The starting design is a 91-residue minibinder that lays its second helix across several strands and the C-terminal stretch of its target, a bacterial protein required for attachment to host cells. Every structure and binding outcome here is a computational prediction, and none comes from an assay.

Target: MNKRYIVTANAARARIFAHQAGVVREVETLVHPEGRLHTGDLRTGGKGEADDSATHSPRQSGNDDATMEKHAAFFAKEVADYMRQARTQGKADEFIIAAAPHFLGLLRQKLDKPTQECVIHTLDKDLSGASEEDLAEKFRPPLG

Starting design: GKTPEQKRLEAEFLRVFAQVNKTLEKVRVASGEENPLVEYPDGKIRDLNSIILIFYLRIQDADTAEEKRKVVRELKRFRDALRREYRRRAQ

Along that helix, S50 hydrogen-bonds to target R4 and E94, while L53, I54 and L57 cover a patch that includes target I120, H121 and F139. Binder Y56 lies against the target's C-terminal loop, and D61 forms a salt bridge with target K138.

The first mutant is A18M/I54M/Y56I. Binder A18 has no steady partner, I54 rests on target I120, and Y56 lies along target R140, P141 and P142, hydrogen-bonding to the R140 backbone. Our calculations indicate that the combination disfavors complex formation, so the start remains the incumbent. No reliable pose emerges. Losing the tyrosine's ring and hydroxyl may matter, but the mutations cannot be separated.

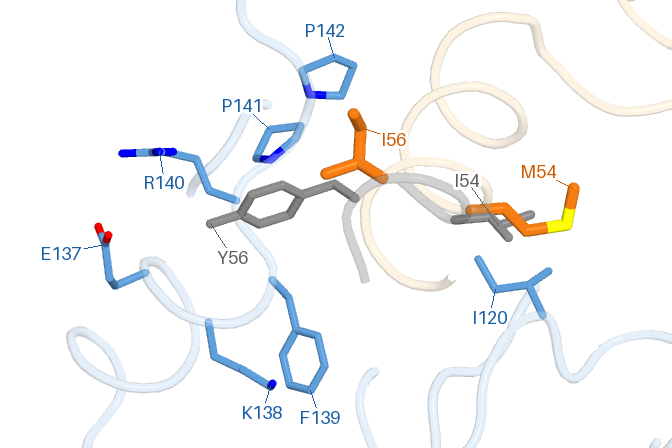
Y56I and I54M near target I120 and E137 to P142, with old side chains gray, new ones orange and target residues blue. Dashes in these pictures mark polar contacts in a single prediction; the text follows the consensus of the predictions, so the two can differ.

Y56W changes only that loop-facing tyrosine. If tested, it should come out far ahead of the start, and it becomes the incumbent. The tryptophan stays against target P141 and P142 and hydrogen-bonds to the backbone of both K138 and R140. Binder L53 also gains target H19 and I96, although D61 loses its hydrogen bond to target H121. The broad indole probably suits the proline rings and seats the helix better.

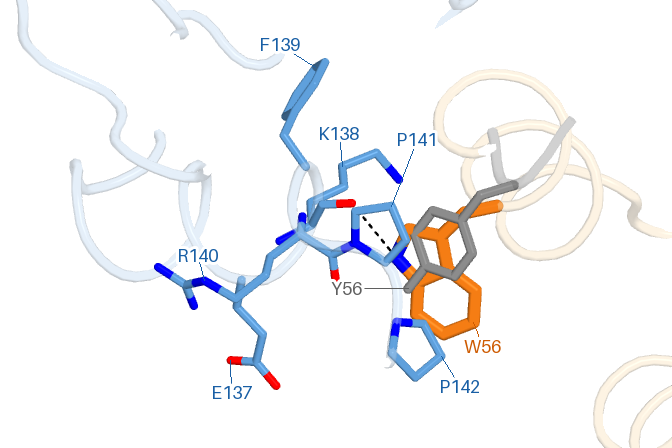
Y56W beside target K138, R140, P141 and P142.

L57S/D61P replaces a leucine lying on target H121, K138 and F139, and an aspartate now paired with target K125 and K138. This mutant is predicted to bind far less strongly than the incumbent, and it cannot be placed with confidence. Serine gives up hydrophobic surface, while proline removes a charge and may distort the helix.

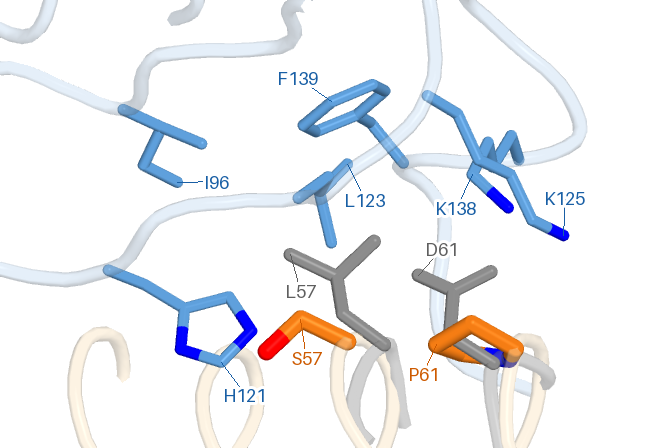
L57S/D61P laid onto the earlier pose, near target H121, K125, K138 and F139.

N21Y alters a first-helix asparagine that hydrogen-bonds to the backbone of target P142. The predicted consequence is preserved binding, and the incumbent stays. The tyrosine instead leans on target L143 and G144, apparently an even trade of a hydrogen bond for packing.

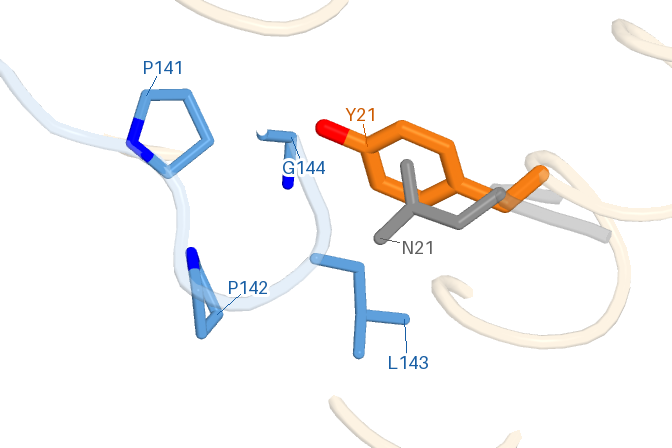
N21Y beside target P141 to G144.

L24A/K44R/D61E changes two residues without steady target contacts, plus the aspartate between the target lysines. Our calculations indicate that it is roughly neutral toward complex formation, and it is not kept. A24 and R44 stay unengaged, while E61 exchanges the salt bridges for a hydrogen bond to target H121 and contact with L123. Binder D47 and L53 lose some contacts, so gains and losses may cancel.

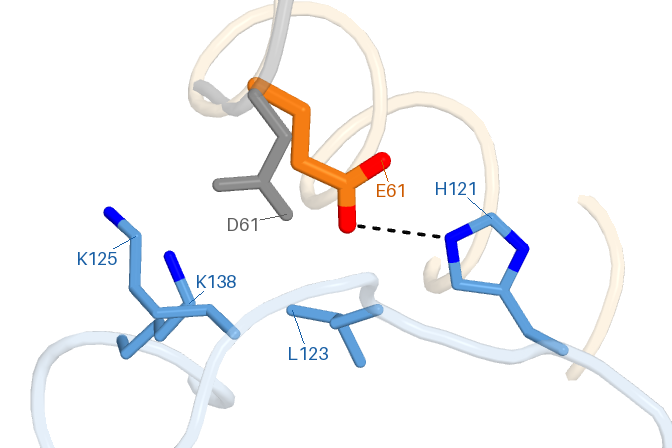
D61E among target H121, L123, K125 and K138.

L53M/D61E pairs the same aspartate mutation with one at the leucine nestled among target R4, H19, I96, F139 and P141. In a test, it should fall far behind the incumbent. E61 behaves as before, but M53 retains only target F139 and P141. Since D61E was tolerated in the previous combination, I suspect that the unbranched methionine fits this hollow poorly.

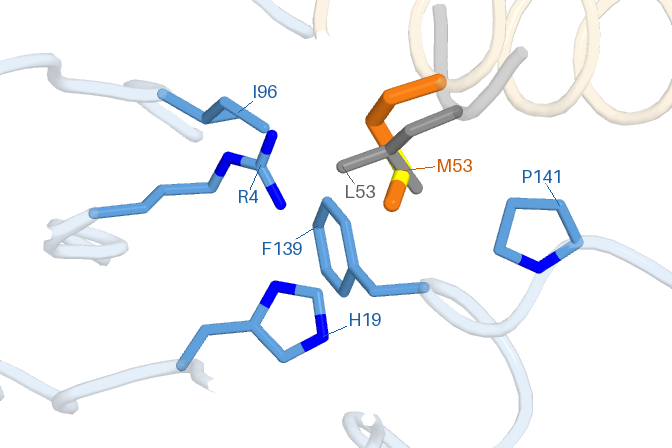
L53M among target R4, H19, I96, F139 and P141.

A18L/S50M/L53H replaces that leucine, an alanine grazing target G144, and the serine bonded to target R4 and E94. Modelled binding is far weaker than the incumbent's, with no dependable pose. Methionine cannot reproduce the serine's hydrogen bonds, and histidine brings polarity to a largely hydrophobic site, so either could be responsible.

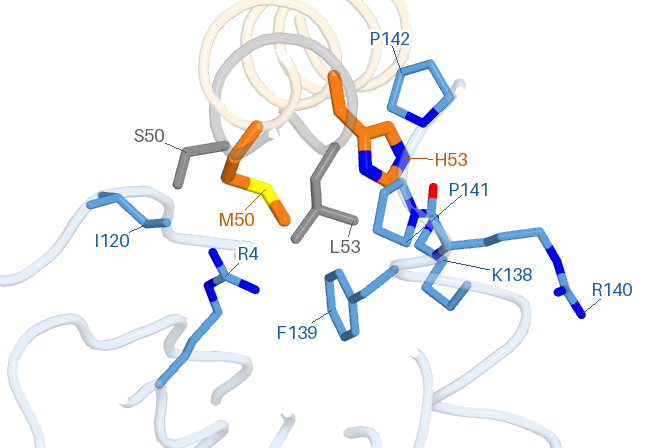
L53H and S50M near target R4, I120, F139 and P141.

K44R alone changes a lysine on the binder's second strand that has no lasting target contact. The computed consequence is essentially unchanged binding, so the incumbent stands. The arginine finds no steady partner either, which fits a conservative exchange at the periphery.

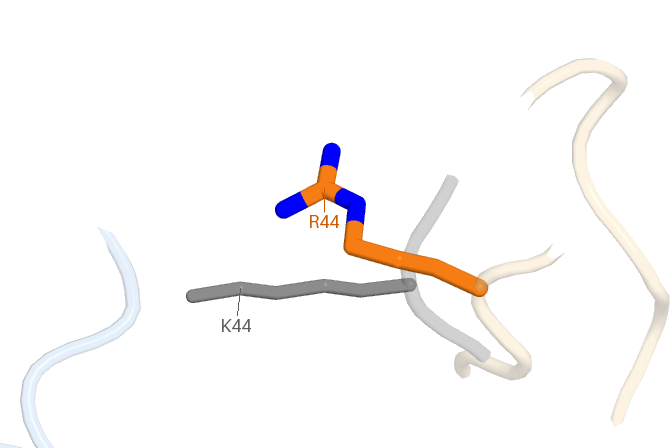
K44R, with no target residue close enough to be drawn.

K44R/R46L/D61E combines the unengaged lysine and salt-bridged aspartate positions with R46, which rests on target I120. Our calculations indicate that this set favors complex formation, and all three mutations enter the incumbent. R44 now hydrogen-bonds to the backbone of target I120, L46 only brushes that residue, and E61 engages target H121 and L123. Removing R46 may let R44 reach the target strand, though R46L is never examined alone.

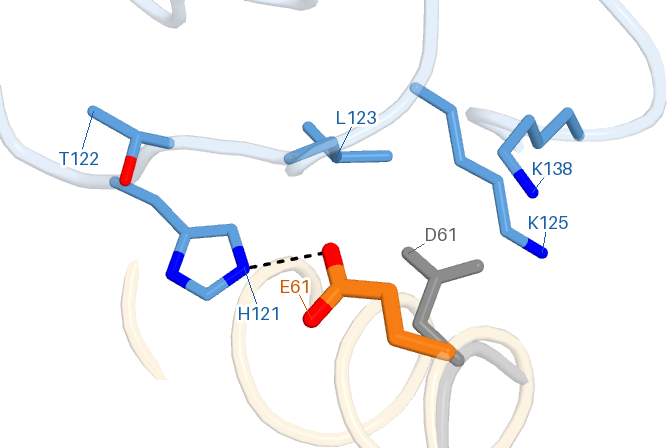
D61E beside target H121, T122, L123, K125 and K138.

S50K/L53F replaces the serine held by target R4 and E94 and the leucine in the adjoining hollow. If tested, it should trail the incumbent by a wide margin. No convincing complex is found. Lysine would put positive charge near target R4, and phenylalanine may be the wrong shape for the hollow.

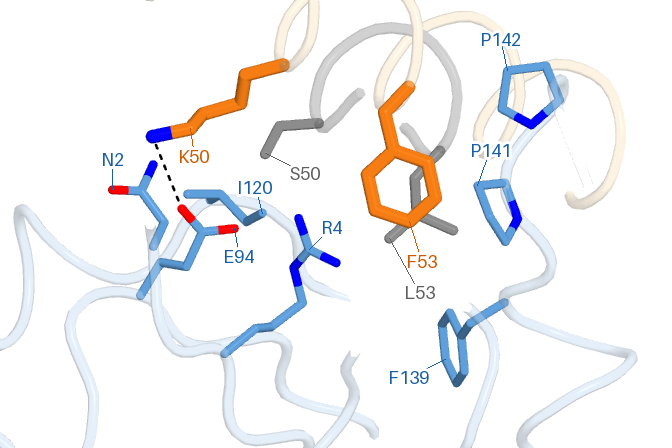
L53F and S50K near target R4, E94, F139 and P141.

F17V/S50F changes the same serine and a first-helix phenylalanine lying on target P141 and P142. The mutant is expected to bind much less strongly than the incumbent. V17 scarcely reaches target P142. F50 contacts target R4, E94, I96 and I120 without the serine's hydrogen bonds, while binder L53 loses target I96 and P141, suggesting that the new ring crowds it.

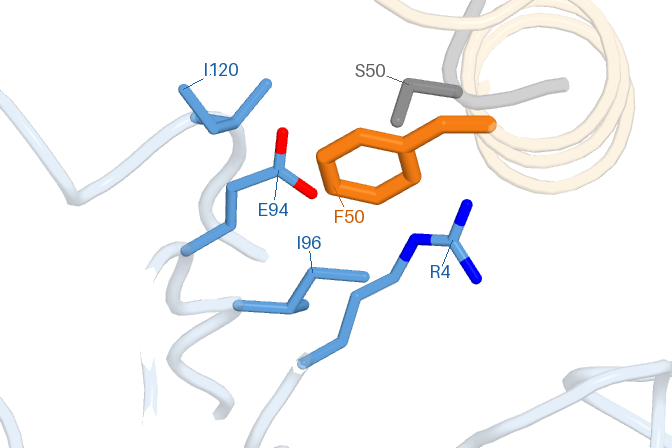
S50F against target R4, E94, I96 and I120.

Q6E changes a first-helix glutamine with no steady target partner. The predicted consequence is about the same binding, and the mutation is not retained. The glutamate also stays clear, presumably too distant for its charge to matter.

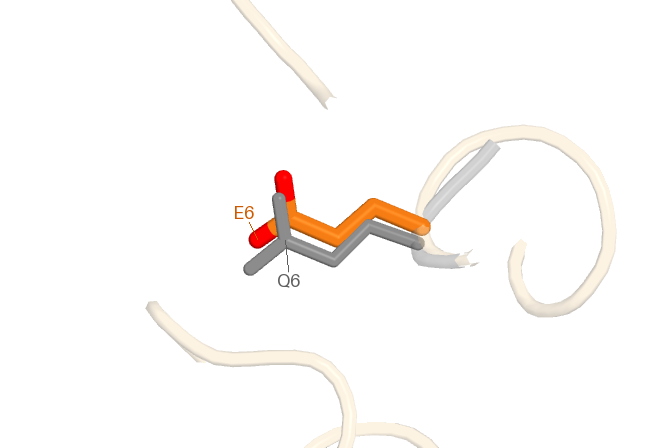
Q6E, with no target residue within drawing distance.

N21M/R44K replaces two residues that hydrogen-bond to the target backbone, at P142 and I120 respectively. Our calculations indicate that the pair disfavors complex formation relative to the incumbent. M21 rests on target G144, and K44 merely skims target E117, V119 and I120. N21Y gave up the first bond without evident cost, so the loss at position 44, or both losses together, may explain this.

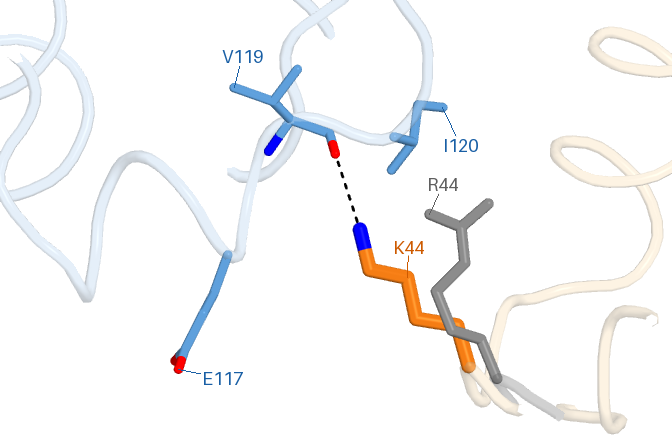
R44K near target E117, V119 and I120.

L53V/I54F/W56Y alters the leucine in the hollow, the isoleucine on target I120 and H121, and the tryptophan on the target loop. Put to a test, it should finish far behind the incumbent. There is no trustworthy pose to inspect. Tyrosine has already ranked well below tryptophan at 56, and the other mutations may add to the cost.

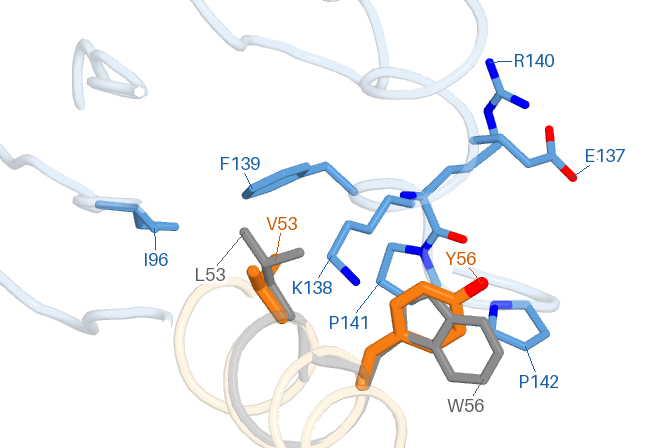
L53V and W56Y laid onto the earlier pose, near target I96 and E137 to P142.

F17I/L53I/Q60Y changes the phenylalanine on the target prolines, the same leucine, and a glutamine bonded to the backbone of target K138. Predicted binding is far weaker than the incumbent's, and the binder's placement is uncertain. Two beta-branched residues in helices and a lost hydrogen bond are plausible causes, none of them isolated.

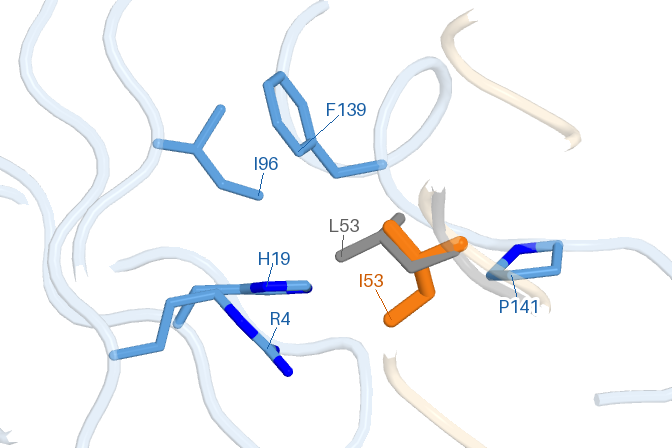
L53I laid onto the earlier pose, among target R4, H19, I96, F139 and P141.

F17L/L24A replaces the phenylalanine on target P141 and P142 and a leucine without steady target contact. The predicted consequence is strengthened binding, and both mutations join the incumbent. L17 keeps only target P142, and A24 stays out of contact, so the contacts do not explain the gain.

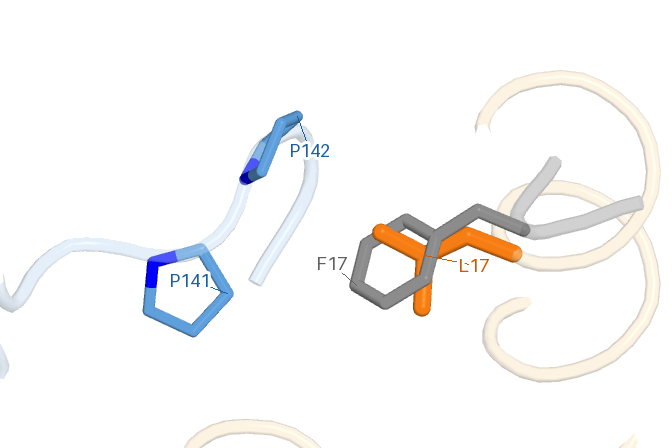
F17L beside target P141 and P142.

W56I replaces the tryptophan that covers target R140 to P142 and bonds to the backbone of K138 and R140. Our calculations indicate that it strongly disfavors complex formation compared with the incumbent. No credible pose results, probably because isoleucine offers neither a flat ring nor a side-chain hydrogen-bond donor.

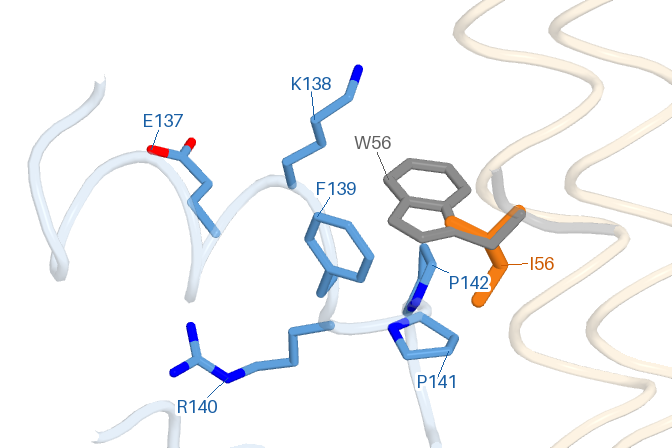
W56I laid onto the earlier pose, beside target E137 to P142.

W56V puts valine in place of the same loop-bound tryptophan. If tested, it should land far behind the incumbent. Again the binder has no settled position, suggesting that hydrophobicity alone is insufficient here.

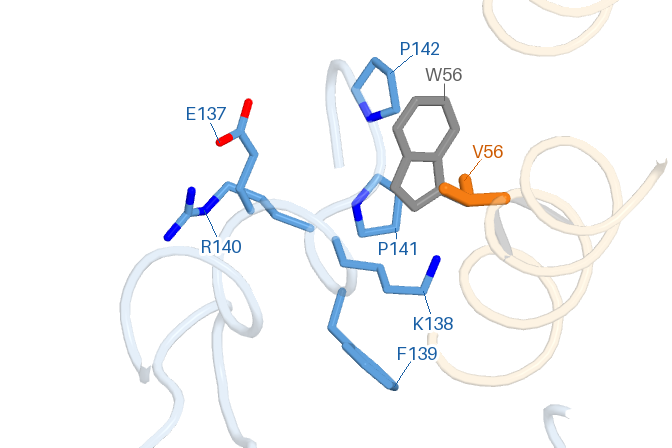
W56V laid onto the earlier pose, beside target E137 to P142.

The best design overall carries F17L/L24A/K44R/R46L/Y56W/D61E. It has a confidently modelled interface and is predicted to bind far better than the start.

Final design: GKTPEQKRLEAEFLRVLAQVNKTAEKVRVASGEENPLVEYPDGRILDLNSIILIFWLRIQEADTAEEKRKVVRELKRFRDALRREYRRRAQ

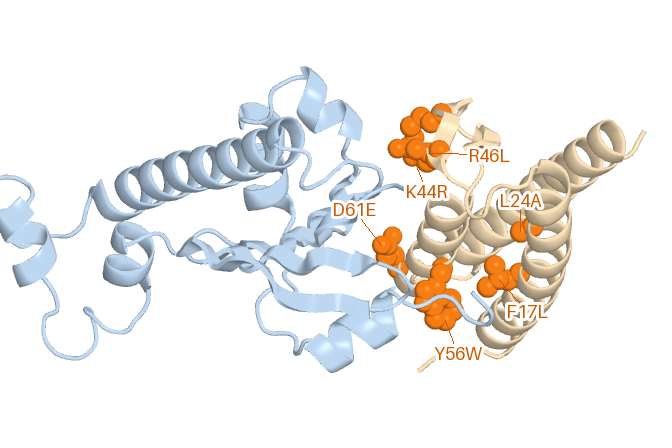
The whole final complex, with the target pale blue, the binder pale orange and side chains that differ from the start as orange spheres.

Against this target, the predictions favor a helix with tryptophan at 56, where a broad ring can cover the target's prolines and hydrogen-bond to the nearby backbone. They favor L53, I54 and L57 over the patch around target I96, I120, H121 and F139, with a small polar serine at 50 between target R4 and E94. Around that core, the preferred design hydrogen-bonds to the target backbone through N21, R44 and Q60, and to target H121 through E61. It also has leucines at 17 and 46, although these are supported only in combination.

The clearest thing to avoid is a small branched side chain at binder position 56. Every mutant that enlarges S50, replaces L53, or puts serine and proline at 57 and 61 is also predicted to bind far worse, though each carries several mutations. Peripheral positions such as 6 and 24 appear much more forgiving.